# A minibinder for a Pseudoalteromonas protein

The target was a glycogen debranching enzyme N-terminal domain-containing protein from an unclassified Pseudoalteromonas.

Target sequence: MKNLFDNYTSAFNHLDSTAIADNYVIPCAINDSDGKQVYTSYEYLKEKFTVNMESLKTLGYQSAKYKIIKTMPMGEGATAVDISWRVYTTASNIEFKCLYICHLTDLGWKIFSANVYLD

Starting binder: MSAMIEVSLKYLDFLKEFLDEEGFYYEISPVDEDTGTVDVYFGPNPDNPDPDSKGFFFAFFEINAEILKRR

All structures and binding outcomes here were computed, not measured.

## The binder's second helix

Step 1 changed the starting binder with M1I, P51I and F57M, and the predicted effect was strongly negative. The model could no longer place the binder reliably. Phe57, in the binder's second helix, had lain against the target's Asp32, Ser33, Phe96 and Val116, and flexible methionine may have filled that space poorly. Binder Pro51, whose backbone had hydrogen-bonded to target Asn31, could also have mattered.

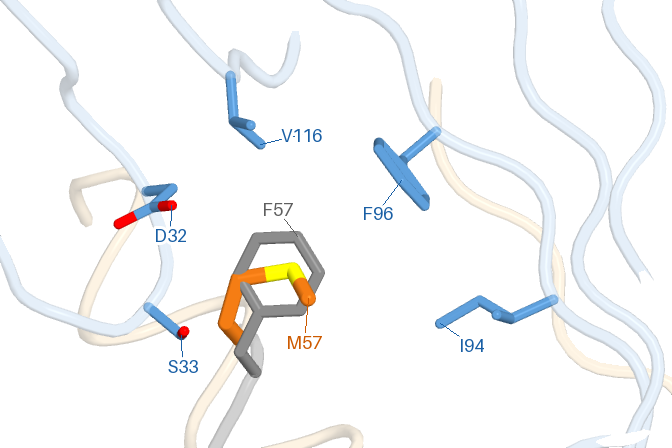
F57M beside target Asp32, Ser33, Phe96 and Val116, with the old side chain gray, the new one orange and target residues blue. Dashes in these pictures mark polar contacts in a single prediction; a bond that most other predictions lack is treated as absent in the text.

Step 2 introduced F61H and A65K, making a variant more likely to bind, by the model. It became the working design. Histidine kept the phenylalanine's contact with target Leu59, while binder Lys65 found no lasting partner. Polar side chains may suit this edge of the interface, but the contacts did not explain the gain.

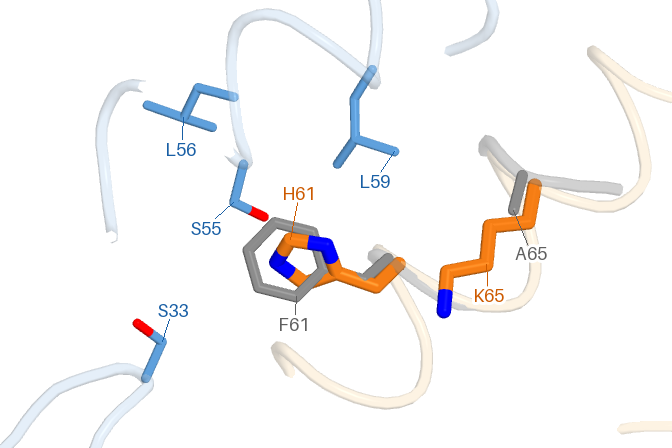
F61H and A65K near target Ser55 and Leu59.

Step 3 paired M1Q with K54A, and the predicted effect was negative, so both were dropped. Binder Lys54 had rested on target Asp34 and Gly35, whereas the short alanine only grazed Asp32 and Ser33. Next to the new Gln1, binder Ser2 lost its contact with target Lys97 and its hydrogen bonds to Asp119. These losses apparently outweighed a new hydrogen bond from binder His61 to target Ser55.

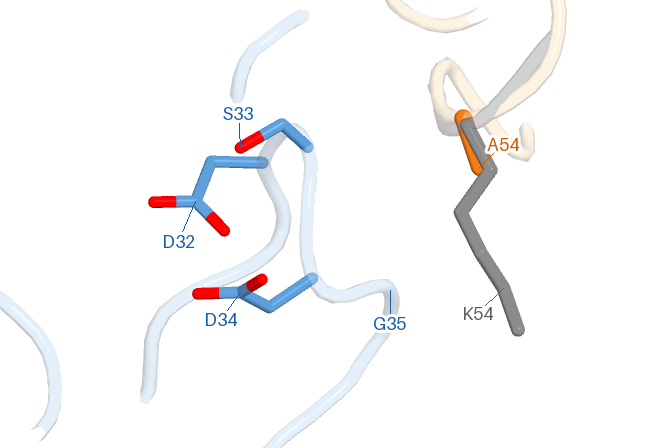
K54A beside target Asp32, Ser33, Asp34 and Gly35.

## The paired strands and nearby helix

With E6L and D52P in step 4, the binder became far less likely to bind, by the model, and had no dependable placement. Glu6, in its first strand, had formed a salt bridge with target Arg86 and both backbone and side-chain hydrogen bonds with Asn93. Leucine's side chain cannot make polar bonds. Proline, placed just before the second helix, may also have strained the backbone.

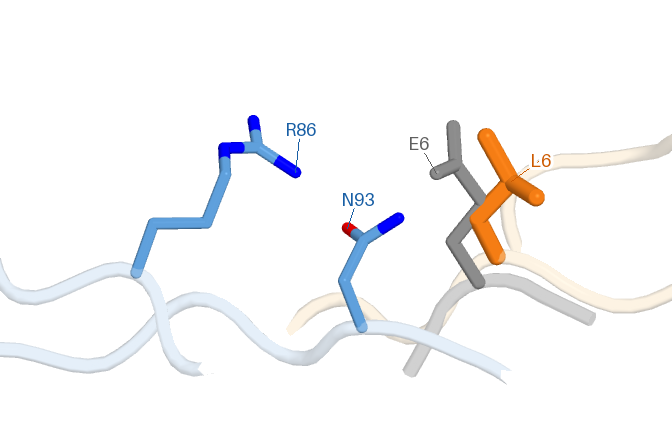
E6L beside target Arg86 and Asn93.

Step 5 combined E6Q, F18L and F56M for a positive predicted effect, and all three entered the working design. Glutamine gave up the salt bridge to target Arg86 but kept the hydrogen bonds to Asn93, suggesting that the charge was dispensable. Methionine covered the same hydrophobic target residues as the ring it replaced: Ile94, Phe96 and Leu118. Binder Leu18 made no sustained target contact. Elsewhere, binder Phe24 reached target Leu118, and binder Phe60 traded Leu59 for Ser92 and Asn93. No single change could be credited.

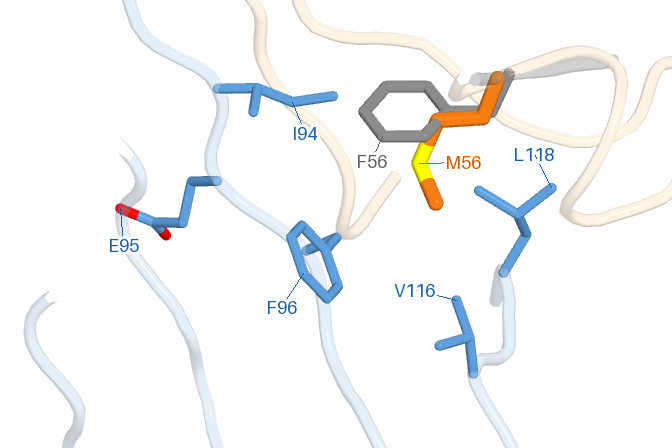
F56M beside target Ile94, Phe96 and Leu118.

Step 6 brought K54H and N64Y, whose predicted effect was strongly negative, leaving the binder's position uncertain. Binder Asn64 had hydrogen-bonded to target Thr89 and Ser92 while touching Leu59. A bulky tyrosine probably could not reproduce that compact arrangement, though the histidine may have contributed.

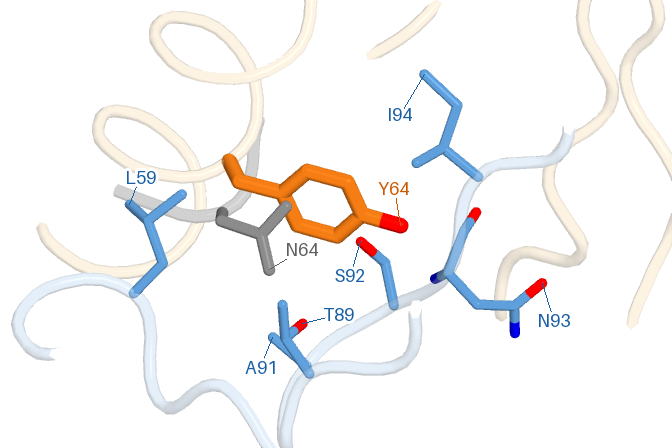
N64Y laid onto the earlier design's pose, near target Leu59, Thr89 and Ser92.

Step 7 tried V7L, P44F and K54E, with an essentially neutral predicted effect, and the working design stayed as it was. In the binder, position 7 still only brushed target Ser92, and position 44 still met Leu118. Glu54 kept Gly35 but lost Asp34, while binder Asp52 gained a salt bridge to target Lys36. A positive charge at position 54 therefore seemed unnecessary.

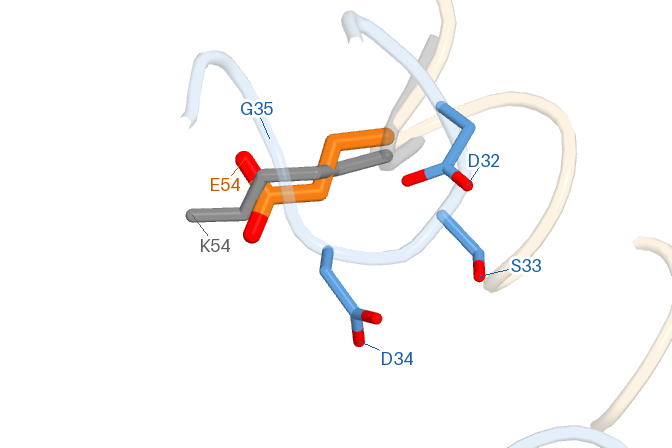
K54E beside target Asp34 and Gly35.

## Around the target's Thr89 and Ile94

Step 8 made F60L, I63L and L68Y, and the result was much less likely to bind, by the model. No trustworthy complex emerged. Binder Phe60 had spanned target Thr89, Ser92, Asn93 and Ile94, a surface that the smaller leucine might not cover. Binder Ile63 had hardly reached the target, but Leu68 had touched target Leu59, so enlarging it was another possible cause.

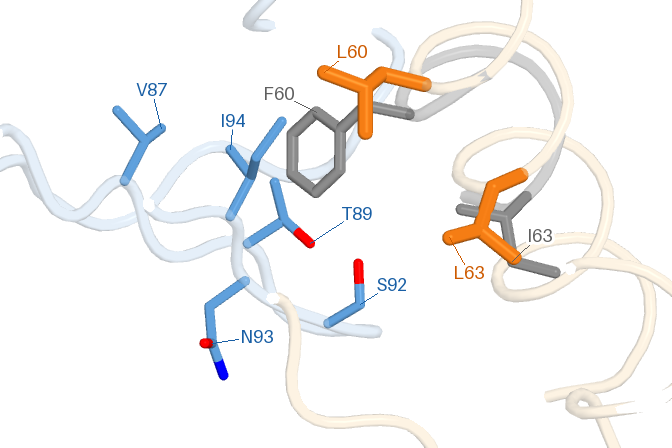
F60L and I63L laid onto the earlier design's pose, near target Thr89, Ser92 and Ile94.

In step 9, P51A and F60D had a large negative predicted effect, again without a reliable complex. Binder Pro51 by then only skimmed target Leu118. The likelier cause was Asp60, which replaced a broad nonpolar ring with a short, charged group that would be costly to bury against target Ile94.

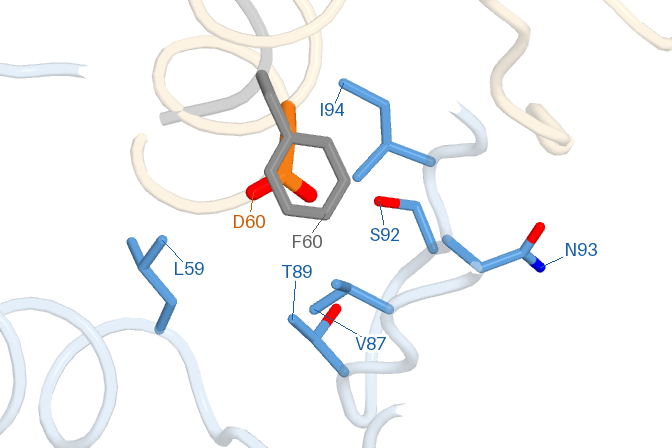
F60D laid onto the earlier design's pose, near target Thr89, Ser92 and Ile94.

M1Y and F60M, in step 10, left the binder far less likely to bind, by the model, and its placement unresolved. Binder Met1 had made only glancing contact with target Asp119. At position 60, methionine preserved hydrophobicity, as leucine had. Together these variants suggested that the ring's flat shape mattered, although each carried other changes.

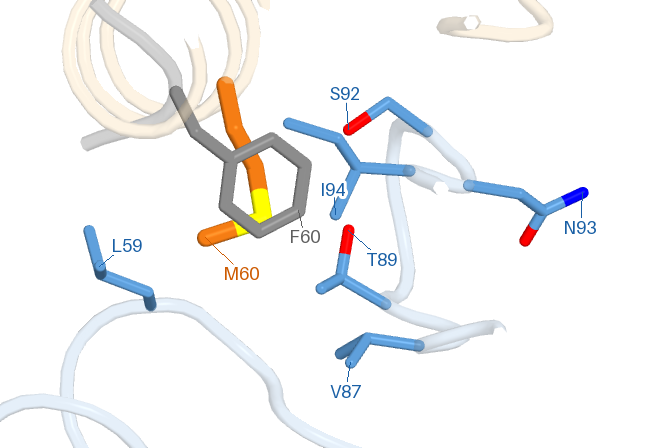
F60M beside target Thr89, Ser92, Asn93 and Ile94.

## The target's Asp32 loop and the binder's supporting residues

Step 11 joined M1P to K54L, and the predicted effect was sharply negative, with no settled binding position. Leucine put a nonpolar group beside target Asp34 and Gly35, where the long, charged lysine and glutamate had been tolerated. Proline might instead have disturbed neighboring binder Ser2, which held target Asp119.

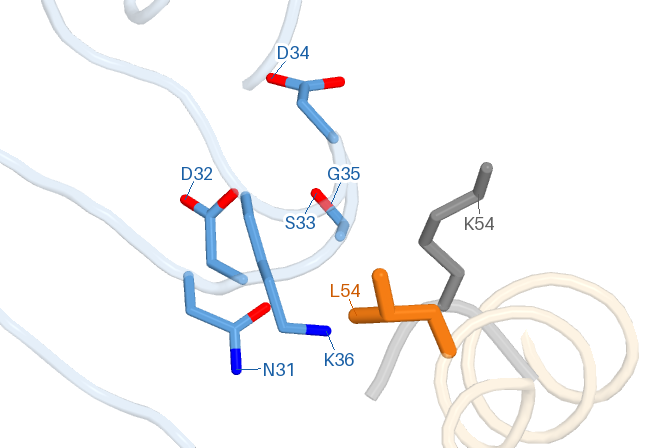
K54L laid onto the earlier design's pose, near target Asp34, Gly35 and Lys36.

After D52K, F57S and N64R in step 12, the binder was much less likely to bind, by the model, and could not be positioned reliably. Serine removed the ring that had covered target Phe96 and Val116. Arginine was probably too long to repeat asparagine's hydrogen bonds to target Thr89 and Ser92. Binder Asp52 had been only marginally in contact.

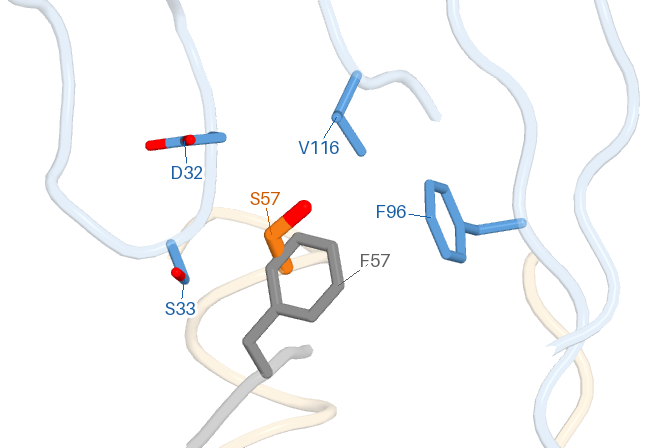
F57S beside target Asp32, Ser33, Phe96 and Val116.

Step 13 applied F14D and F58I, which had a positive predicted effect and joined the working design. Neither position, in the binder's first and second helices respectively, touched the target consistently before or after. Binder Phe42 gained contact with target Leu118, Ser53 switched a hydrogen bond from the backbone of target Asp32 to that of Val116, and Lys54 lost target Asp34. The benefit may have come indirectly, through how the binder's own fold settled.

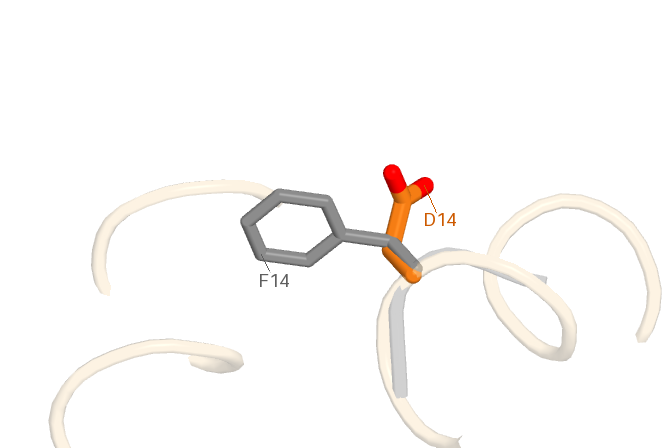
F14D, with no target residue close enough to be drawn.

For M4S, F42W and N64V in step 14, the predicted effect was heavily negative, and no dependable complex formed. Binder Met4 had lain against target Glu95 and paired with its backbone. Serine could keep that pairing but offers less surface. Tryptophan might have crowded target Leu118, and valine could not make asparagine's side-chain hydrogen bonds to target Thr89 and Ser92.

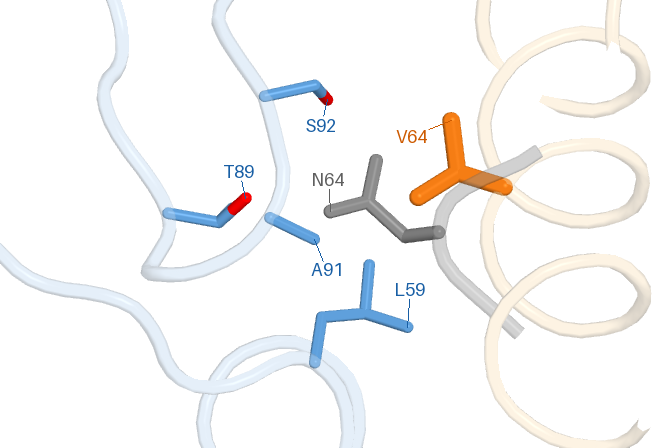
N64V laid onto the earlier design's pose, near target Leu59, Thr89 and Ser92.

## Beside the target's Asn31 and Val116

Step 15 tested S53A and R71Q, leaving the binder about as likely to bind, by the model. Neither was kept. Alanine lost serine's hydrogen bonds to target Asn31 and Val116 but still touched Val116. At the binder's tail, glutamine lost arginine's hydrogen bond to the backbone of target Thr90. These bonds apparently added little, perhaps because water could satisfy the same groups.

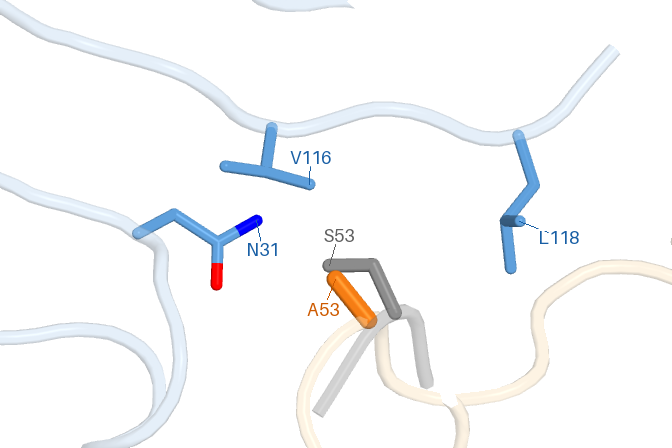
S53A beside target Asn31, Val116 and Leu118.

Step 16, with A3R and S53Y, produced a strongly negative predicted effect and no reliable placement. Binder Ala3 had only grazed the target, whereas Ser53 had nestled among target Asn31, Val116 and Leu118. Since alanine had been tolerated there, tyrosine's bulk was a plausible cause, though the arginine could not be excluded.

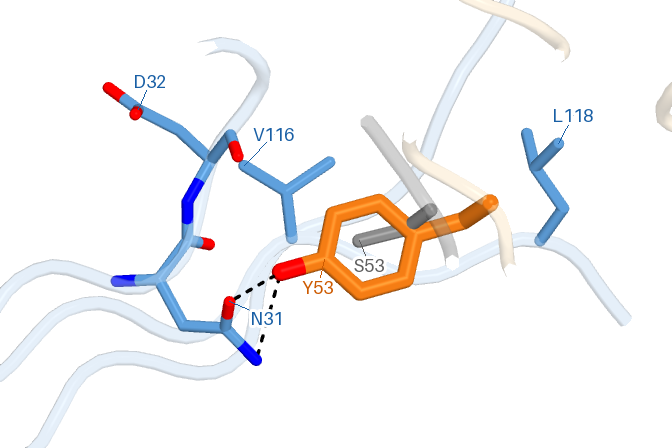
S53Y beside target Asn31, Asp32, Val116 and Leu118.

The changes in step 17 were L9V, S53A and G55D. Their predicted effect was roughly neutral, and the working design stood. Binder positions 9 and 55 remained without regular target contacts, while Ala53 fitted against target Asn31, Asp32 and Val116. Binder Asp52 gained polar bonds to target Asn31 and Lys36, but Phe42 and Phe60 each lost some contact. Small size again seemed sufficient at position 53.

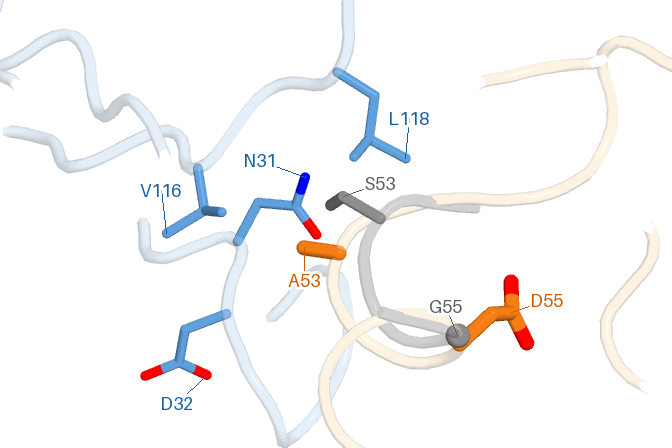
S53A and G55D near target Asn31, Asp32 and Val116.

Step 18 combined S2K and F57E, making the binder far less likely to bind, by the model, with no credible placement. Binder Ser2 had hydrogen-bonded to target Asp119 beside Lys97, which might repel another lysine. Glutamate replaced the ring against target Phe96 and Val116 with a negative charge close to Asp32, probably a poor match on both counts.

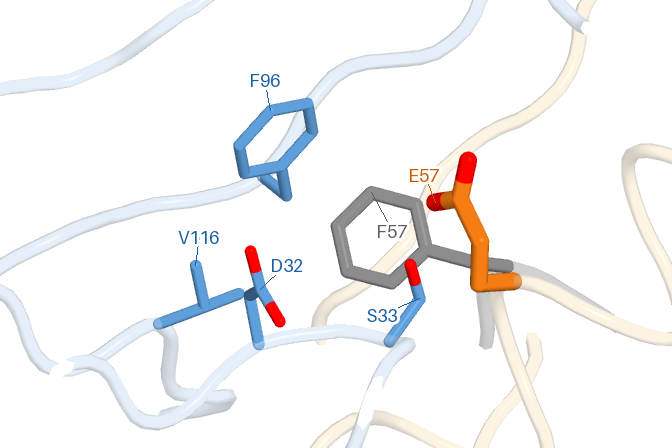
F57E beside target Asp32, Ser33, Phe96 and Val116.

## The whole interface

The best design came from step 13 and carried E6Q, F14D, F18L, F56M, F58I, F61H and A65K. It was far more likely to bind than the starting binder, by the model, and its interface was predicted with confidence.

Final binder: MSAMIQVSLKYLDDLKELLDEEGFYYEISPVDEDTGTVDVYFGPNPDNPDPDSKGMFIAFHEINKEILKRR

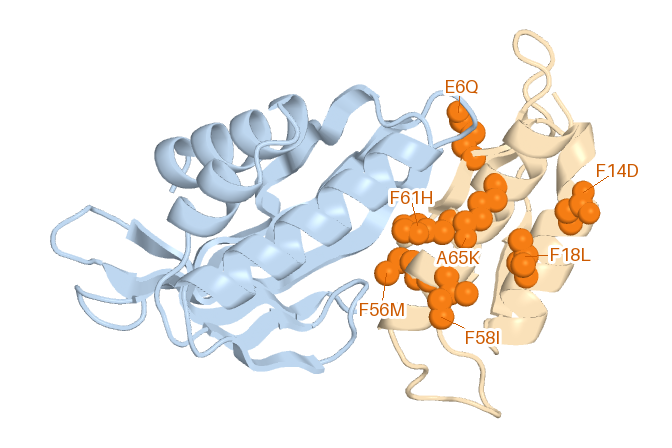
The final complex, with the target pale blue, the binder pale orange and side chains that differ from the start as orange spheres.

The predictions favored a binder that paired its first strand with the target's Asn93 and Glu95, with a hydrogen-bonding side chain such as glutamine at position 6. Along the second helix, they favored phenylalanine at 57 against target Phe96 and Val116, phenylalanine at 60 against Thr89 and Ile94, and asparagine at 64 bonding to Thr89 and Ser92. Every variant replacing one of those three fared far worse, though always with other changes present.

Around that core, the model favored a small residue at binder position 53, a hydrophobic one at 56, and serine at 2 beside target Asp119. Histidine suited position 61, and either lysine or glutamate was acceptable at 54. The predictions argued against bulk at 53, a nonpolar side chain at 6, losing the rings at 57 and 60, and disrupting the compact hydrogen bonding at 64.